The target is a DUF995 domain-containing protein from a Betaproteobacteria bacterium.

Target sequence (residues named without a prefix): MLAALVVFVTPAQGELSWRSVRGADLPALFVDHELADGVHYAYQFRSDGTFTGFNMGKAIRGTWRIAGDEFCWTQPRRAAAEECFDVERSGSSIRLLRDGYEAFSAALTPVKRPSREGSPQ

Starting antibody Fv (heavy chain H:, light chain L:, each numbered sequentially): VH: EVQLQQSGAELVKPGASVKLSCKASGYTFTNFYMHWVKQRPGRGLEWIGRIRPLTDLEKYNLKFKSKATLTVDKPSSTAYMQLSSLTSEDSAVYYCARNSPEVPSVLKYWGQGTTLTVSS VL: QAVVTQESALTTSPGETVTLTCRSSTGAVTESNEANWVQEKPRHLFTGLIGGTSNRVPGVPARFSGSLIGNKAALTITGAQTEDEAIYFCALRISTQRVFGGGTKLTVL

Predicted complex (target, then binder):
Amino acid sequence: MLAALVVFVTPAQGELSWRSVRGADLPALFVDHELADGVHYAYQFRSDGTFTGFNMGKAIRGTWRIAGDEFCWTQPRRAAAEECFDVERSGSSIRLLRDGYEAFSAALTPVKRPSREGSPQ
Amino acid sequence: EVQLQQSGAELVKPGASVKLSCKASGYTFTNFYMHWVKQRPGRGLEWIGRIRPLTDLEKYNLKFKSKATLTVDKPSSTAYMQLSSLTSEDSAVYYCARNSPEVPSVLKYWGQGTTLTVSS
Amino acid sequence: QAVVTQESALTTSPGETVTLTCRSSTGAVTESNEANWVQEKPRHLFTGLIGGTSNRVPGVPARFSGSLIGNKAALTITGAQTEDEAIYFCALRISTQRVFGGGTKLTVL
Repeated sequence: MLAALVVFVTPAQGELSWRSVRGADLPALFVDHELADGVHYAYQFRSDGTFTGFNMGKAIRGTWRIAGDEFCWTQPRRAAAEECFDVERSGSSIRLLRDGYEAFSAALTPVKRPSREGSPQ
Repeated sequence: EVQLQQSGAELVKPGASVKLSCKASGYTFTNFYMHWVKQRPGRGLEWIGRIRPLTDLEKYNLKFKSKATLTVDKPSSTAYMQLSSLTSEDSAVYYCARNSPEVPSVLKYWGQGTTLTVSS
Repeated sequence: QAVVTQESALTTSPGETVTLTCRSSTGAVTESNEANWVQEKPRHLFTGLIGGTSNRVPGVPARFSGSLIGNKAALTITGAQTEDEAIYFCALRISTQRVFGGGTKLTVL
């Protein structure tokens, strides 16, 4: 009665498991999430279109938005103009592409809320 | 070597649609965006859009969003552009182009162009 | 709608230095616009020359250089040659769009 699941033929490509994240899904991917590579940077994105974080120990802040199917951000200390990227996902991994160039490879994870115990002084 | 071979010239009537093709060889088709560019004499070049063959993600110049549809066929390493509701303004030479791996903002490889003539 | 503006035509002589410019309607051209330059010779022969403002594509002659001058991107040909007679297009990344200029016809007499 139960047929075995049909064996899926993997398409012949150079990349496995990467898929584009389209515009309708991009806000939820970024809002209240942290983009981090585990060694150099971590950025946290907020629903008001801002982000904050660190790059190589340096405090960073800026703005972000979704434009069509692209993630765009502005980091005033890094560049005066907005930078935009296509977003691809494979499991927890994210890569940001610009004209076929992989500019960033990192993870996006939910931002954990701090405990209400112990307000810093 | 990288080659982009485009389909032959088209003569079509106003209101029709046409599908232009661009067959890629000499590289891994899914690793690079494919761009399409329009050239009219005296009007320079216009970027129409590009497609990510690995994921089928398209992006269009807003001017062409209702005019052009970009697709790919991965097994044949072929990109397509369909132009709809043709008018005389669509008469042009159309190119497919791929970026440089060394300087990604540059369209380094170009097809030979397909001449489209829309004649009443 | 962003417009990219280039000189329509320039004339130079062999051995001379000539500079082509590329202006954006949206403001000063910066590195973020990733200015790129493409050469068109007869029979639709396109050659990408420079991108990322100043990065020469491998194989492009060293006499071609790219820069920012004032509020514009610039392509400079140092010691122009008769074979450099062509139409030169710039393109700028503006937000999520790629915008070509109208092209500069360079005559080398």

All structures and binding outcomes here are model predictions, not measurements.

## Mutant 1: CDR-H1 and H2

Put simply, H:T30->S, H:L54->V and H:K59->N are predicted to make the binder stick much less tightly. No reliable pose emerges. H:T30 and H:L54 had little or no target contact, so the likeliest cause is losing H:K59's salt bridge to E70, which neutral asparagine cannot form.

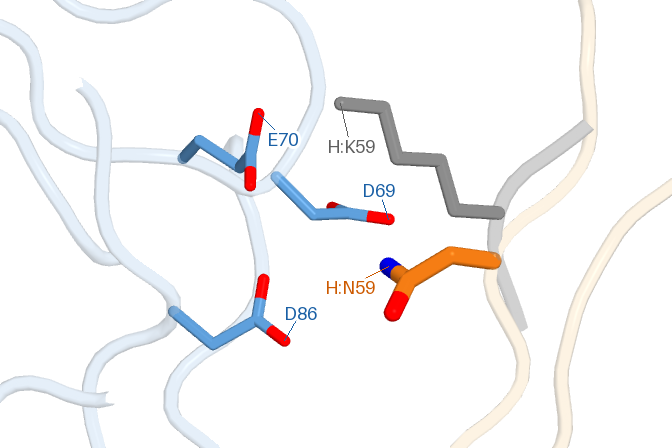
H:K59->N overlaid on the earlier pose near D69, E70 and D86, with the old side chain gray, the new one orange and target residues blue. Dashes in these pictures mark polar contacts in a single prediction; the text counts only contacts that most of the models share.

## Mutant 2: CDR-H3, L1 and L3

With H:N99->D, L:S32->D and L:T96->G, predicted binding moves downward. The pose shifts, hydrogen bonds from H:N99 to D99's backbone and from L:S32 to R98 disappear, and glycine gives up L:T96's packing against E70 and C84. Extra negative charge may also sit poorly on this acid-rich surface.

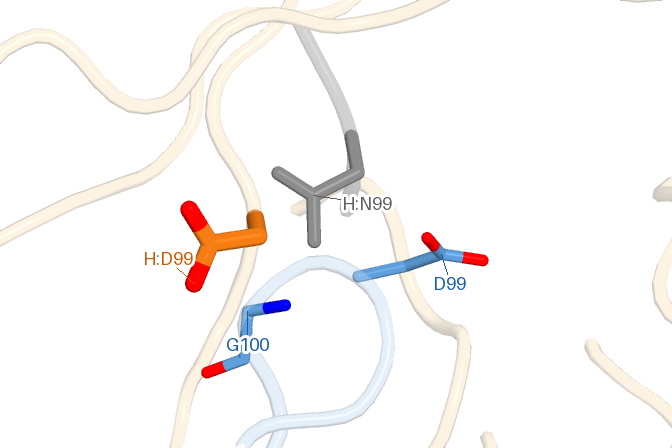
H:N99->D beside the target's D99 and G100.

## Mutant 3: CDR-L1 and L3

Modeled here are L:S32->G and L:I94->L, and they appear to enhance binding. The contacts don't explain why: L:G32 loses a backbone hydrogen bond to R98, and neither L:I94 nor L:L94 steadily engages the target. This becomes the working design.

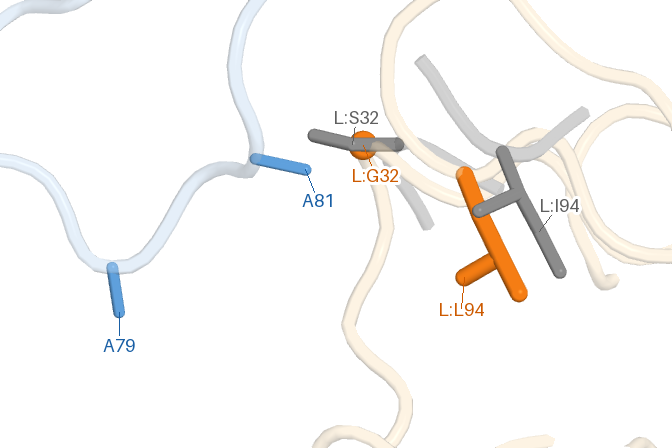
L:S32->G and L:I94->L, with A79 and A81.

## Mutant 4: CDR-L1 and L2

The mutant carrying L:N33->T and L:N55->R roughly keeps its predicted affinity. Neither position holds a lasting target contact before or after, which probably explains it. Neither mutation is kept.

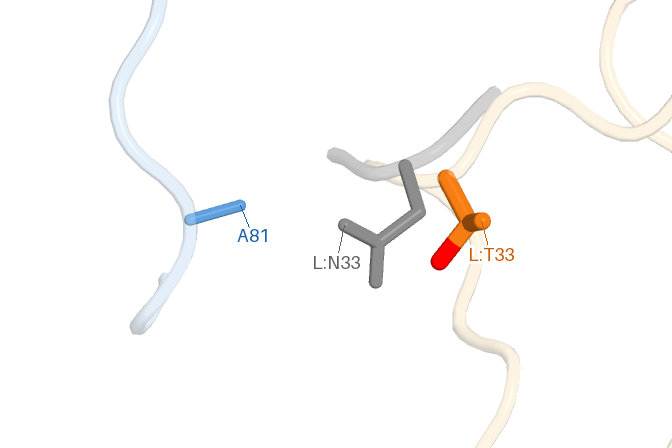
L:N33->T, shown with A81.

## Mutant 5: CDR-L1 and L3

In short, L:E34->Y, L:S95->N and L:R98->K make the modeled grip much looser. Tyrosine rests against the target's R98 but cannot keep glutamate's salt bridge to it. L:S95's hydrogen bond to R65 and L:R98's salt bridge to D99 also vanish, and these polar losses may add up.

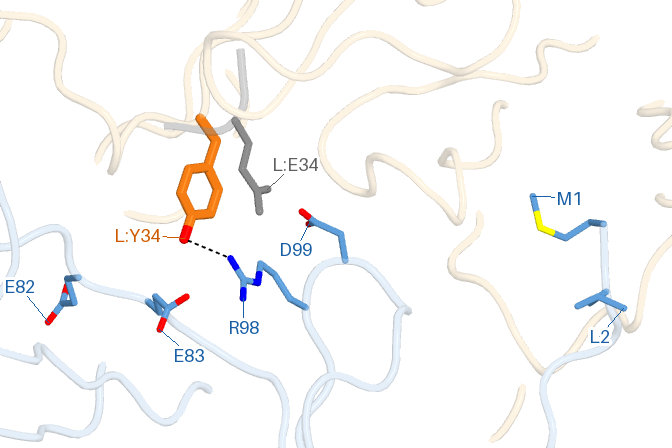
L:E34->Y, with E82, E83, R98 and D99.

## Mutant 6: CDR-H2 and L3

For H:T55->S, L:S95->A and L:T96->R, the direction of computed binding is steeply downward. The model cannot place this binder with confidence. Serine trims a threonine that lay against R19 and S20, alanine lacks the hydroxyl that bonded to R65, and arginine adds bulk beside C84. Any of them could be responsible.

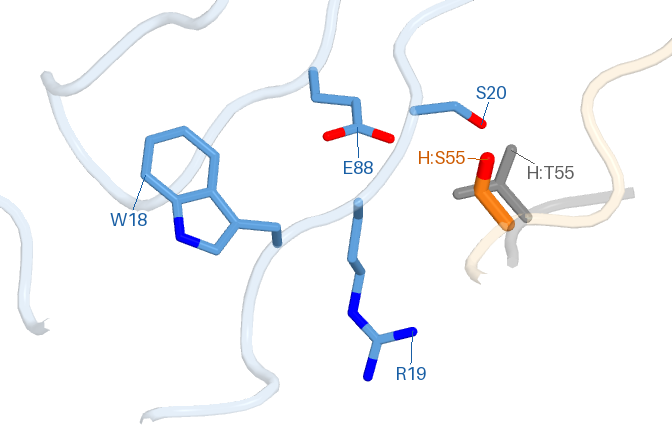
H:T55->S near W18, R19, S20 and E88.

## Mutant 7: CDR-L3

This model pairs L:R93->K with L:T96->R, which appears to strengthen binding. Where threonine touched only C84, L:R96 also lies against A67, hydrogen-bonds to its backbone and forms a salt bridge with E70. That reach plausibly outweighs losing the salt bridges from L:R93 and L:R98 to D99.

Both mutations join the working design. Mutant 6 had the same arginine, so its trouble probably lay in the accompanying residues.

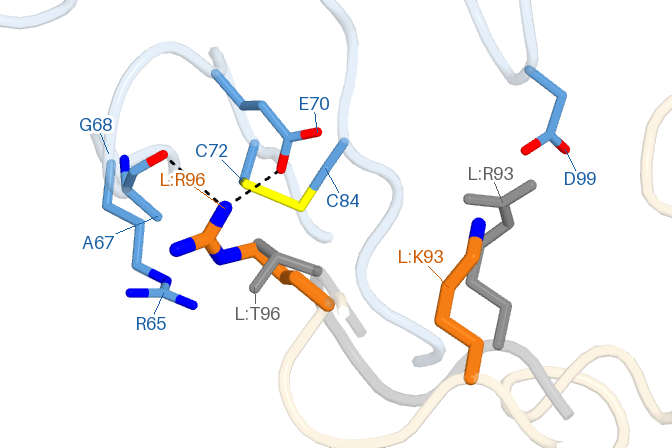
L:T96->R and L:R93->K, with A67, E70, C84 and D99.

## Mutant 8: CDR-H2

The H:L54->F and H:L57->S mutant loses much of its predicted affinity. Its pose is unresolved. H:L57 had nestled among S20, R22, D69 and D86, a space small, polar serine probably cannot fill. Phenylalanine might also crowd W18, E88 and R95, which H:L54 only grazed.

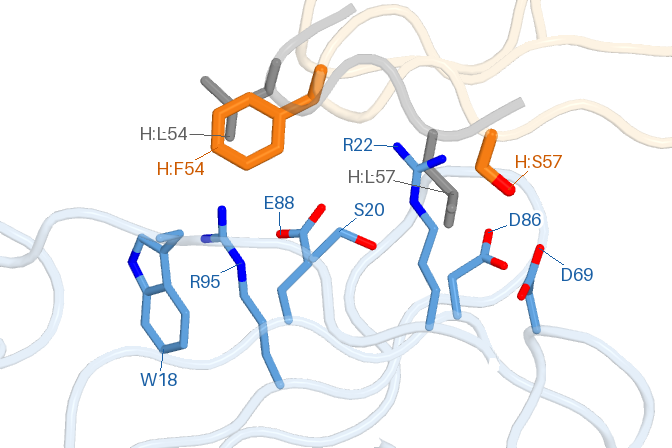
H:L57->S and H:L54->F, with W18, S20, R22, D69 and D86.

## Mutant 9: CDR-H2, H3 and L1

Simply put, H:D56->F, H:S105->V and L:E34->D are expected to make the binder hold on more tightly. H:V105 and L:D34 both gain packing against R98, and the aspartate adds a salt bridge to it. H:F56, like its predecessor, only brushes R22, so a snugger fit around R98 seems the likelier explanation. All three carry forward.

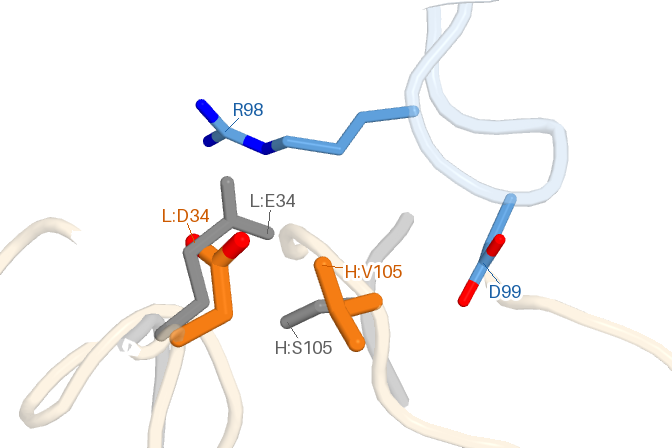
L:E34->D and H:S105->V near R98 and D99, with the old binder overlaid on the new pose.

## Mutant 10: CDR-H3, L1 and L3

With H:N99->G, L:D34->A and L:R96->Y, predicted binding heads sharply down. The pose moves, H:N99's hold on G100 goes, and alanine lets go of R98. Tyrosine lies against G68 instead of A67, C84 and E70. Losing arginine's charge pairing with E70 may matter, though no mutation is isolated.

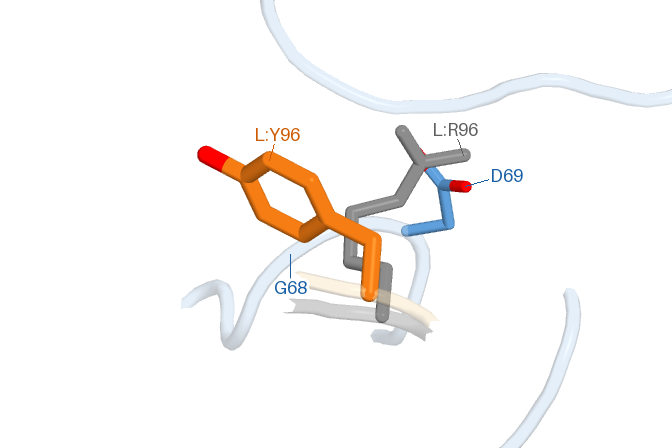
L:R96->Y near G68 and D69, with the old binder overlaid on the new pose.

## Mutant 11: CDR-H1, H2 and H3

Modeled together, H:Y33->Q, H:K59->N and H:E102->M appear to impair binding severely. No dependable pose remains. H:E102 only skimmed Y101, so suspicion falls on losing H:K59's salt bridge to E70 and H:Y33's broad ring, which covered D86, L97, D99 and G100.

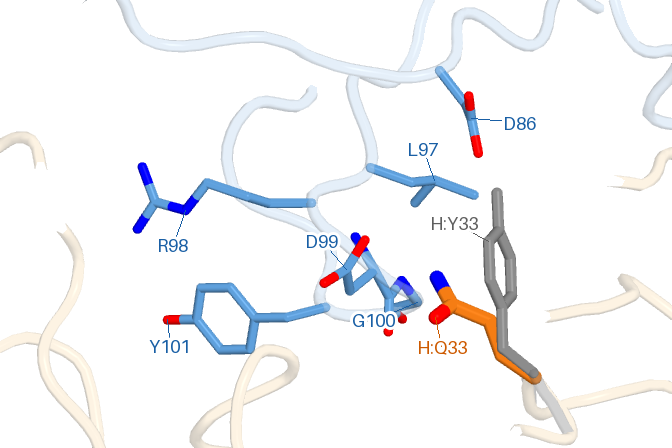
H:Y33->Q overlaid on the earlier pose, with D86, L97, D99 and G100.

## Mutant 12: CDR-H2

The mutant with H:R50->Y and H:L57->I suffers a large loss of computed affinity. Its placement is uncertain. Tyrosine cannot reproduce H:R50's salt bridges to E70, D86 and D99, and its rigid ring may not fit. Isoleucine branches nearer the backbone than leucine and could sit awkwardly against S20, D69 and D86.

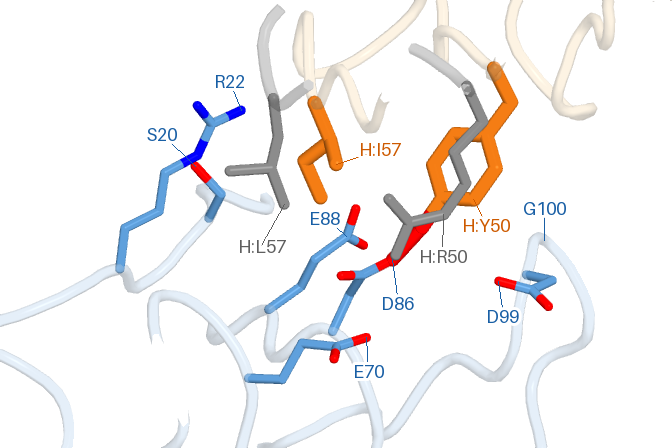
H:L57->I and H:R50->Y, with S20, E70, D86 and D99.

## Mutant 13: CDR-H3

In plain terms, H:E102->K and H:P104->W are predicted to make the binder stick less tightly. Lysine finds no stable partner. Tryptophan keeps proline's contact with Y101 and extends to R98, which loses its salt bridge with L:D34. The larger ring may disturb that neighborhood.

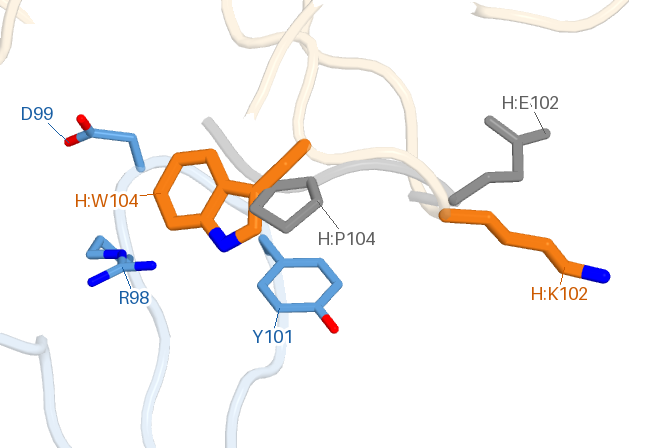
H:P104->W and H:E102->K, with R98, D99 and Y101.

## Mutant 14: CDR-H1, H3 and L1

For H:H35->K, H:N99->L and L:T30->W, modeled binding points far downward. Tryptophan gains packing against A80 and A81, but lysine loosens histidine's contact with D99. Leucine meets Y101 and drops asparagine's hydrogen bond to the G100 backbone. Disrupting the hold on this loop probably outweighs the added packing.

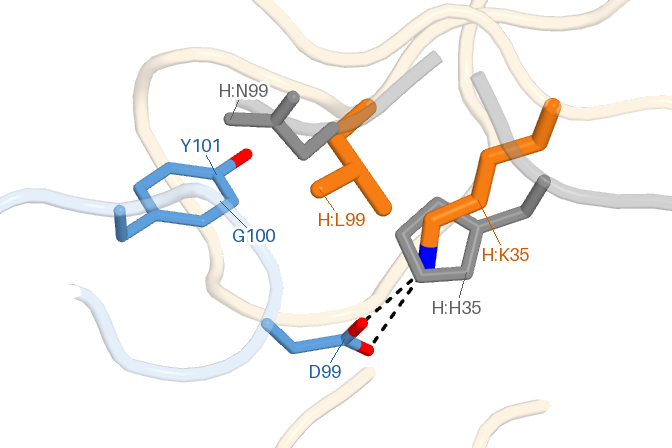
H:N99->L and H:H35->K beside D99, G100 and Y101.

## Mutant 15: CDR-H2 and L3

The model here combines H:R52->Y, H:L57->N and L:R96->G, and binding appears much weaker. It yields no trustworthy pose. The mutations remove the arginines that paired with E88 and E70, plus the leucine against S20, D69 and D86, probably too many anchors at once.

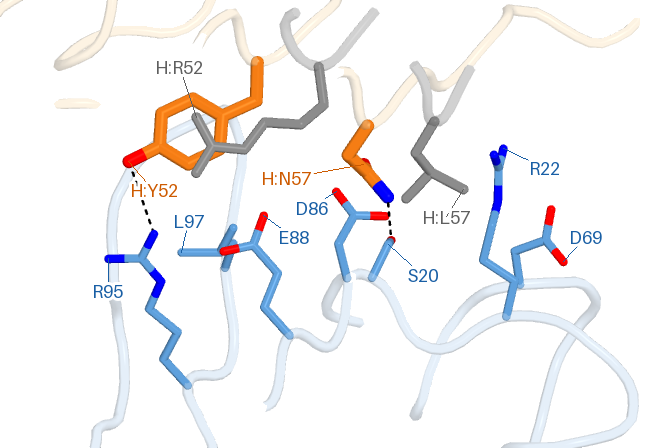
H:L57->N and H:R52->Y, with S20, D69, D86 and E88.

## Mutant 16: CDR-H2 and L1

The mutant carrying H:R50->N, L:T30->F and L:D34->G gains predicted affinity. Phenylalanine settles against A79 and A81, small nonpolar residues that threonine hardly reached. H:R50's three salt bridges and L:D34's bridge to R98 disappear, but H:K59 picks up D86 and L:G32's backbone bonds to R98, perhaps compensating.

All three enter the working design. In hindsight, lost salt bridges at H:R50 and L:D34 seem insufficient to explain mutants 5, 10, 12 and 13.

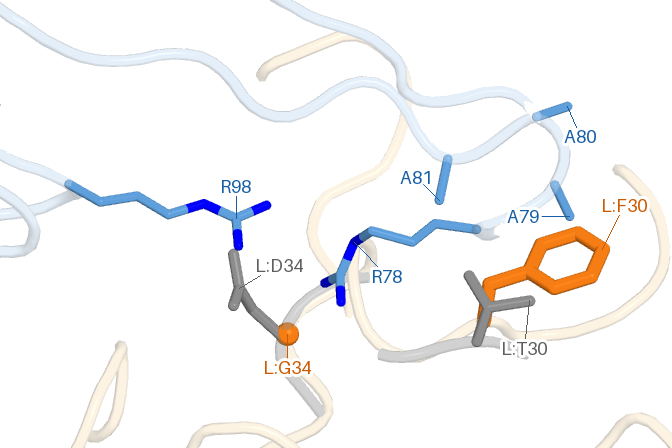
L:T30->F and L:D34->G, with A79, A80, A81 and R98.

## Mutant 17: CDR-H1, L1 and L3

Put simply, H:Y33->A, L:F30->V and L:R96->L greatly loosen the predicted grip. Of H:Y33's partners, alanine keeps only G100. Valine loses A79 and A81, while leucine retains C84 but cannot make arginine's polar bonds to A67 and E70. Each smaller side chain may contribute.

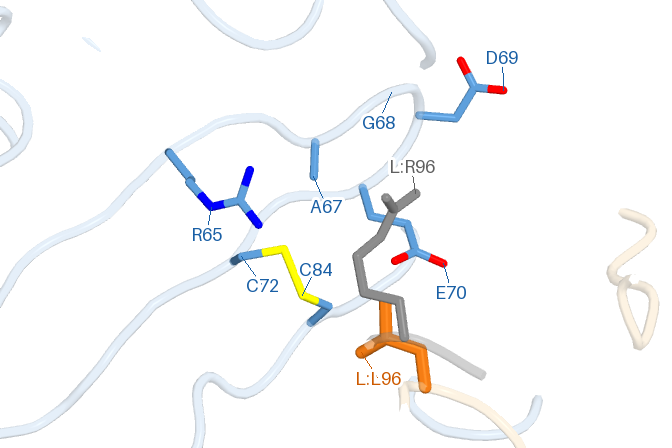
L:R96->L, with A67, E70 and C84.

## The resulting design

Mutant 16 is the best design, with a confidently modeled interface and much better predicted binding than the start. It carries H:R50->N, H:D56->F, H:S105->V, L:T30->F, L:S32->G, L:E34->G, L:R93->K, L:I94->L and L:T96->R.

Final sequence: VH: EVQLQQSGAELVKPGASVKLSCKASGYTFTNFYMHWVKQRPGRGLEWIGNIRPLTFLEKYNLKFKSKATLTVDKPSSTAYMQLSSLTSEDSAVYYCARNSPEVPVVLKYWGQGTTLTVSS VL: QAVVTQESALTTSPGETVTLTCRSSTGAVFEGNGANWVQEKPRHLFTGLIGGTSNRVPGVPARFSGSLIGNKAALTITGAQTEDEAIYFCALKLSRQRVFGGGTKLTVL

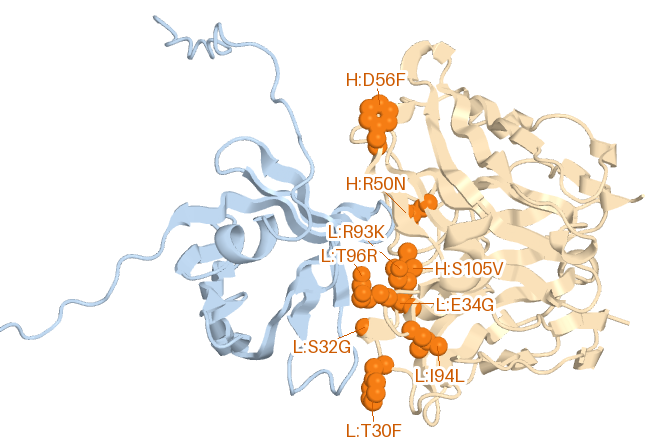
The whole final complex, with the target pale blue, the binder pale orange and side chains that differ from the start as orange spheres.

## What this target wants

Mutations always came in groups, so single-position preferences are inferences. The predictions favor long, positive side chains facing the target's acids: H:K59 at E70 and D86, H:R52 at E88, L:K93 and L:R98 at D99, and L:R96 reaching E70 while lying against A67 and C84. Placement seems to matter more than the number of salt bridges, since the best design manages with neutral H:N50 and L:G34.

They also favor fitted packing: tyrosine at H:Y33 across D86, L97, D99 and G100, leucine at H:L57 against R22 and D86, threonine at H:T55 beside R19 and S20, and phenylalanine at L:F30 over A79 and A81. Polar H:H35 and H:N99 hydrogen-bond to the backbone of D99 and G100, while compact H:P104 meets Y101.

The predictions argue against shrinking H:Y33, neutralizing H:K59 or L:R96, and replacing H:L57 or H:N99, even with close relatives. Every mutant that did so is predicted to bind more weakly.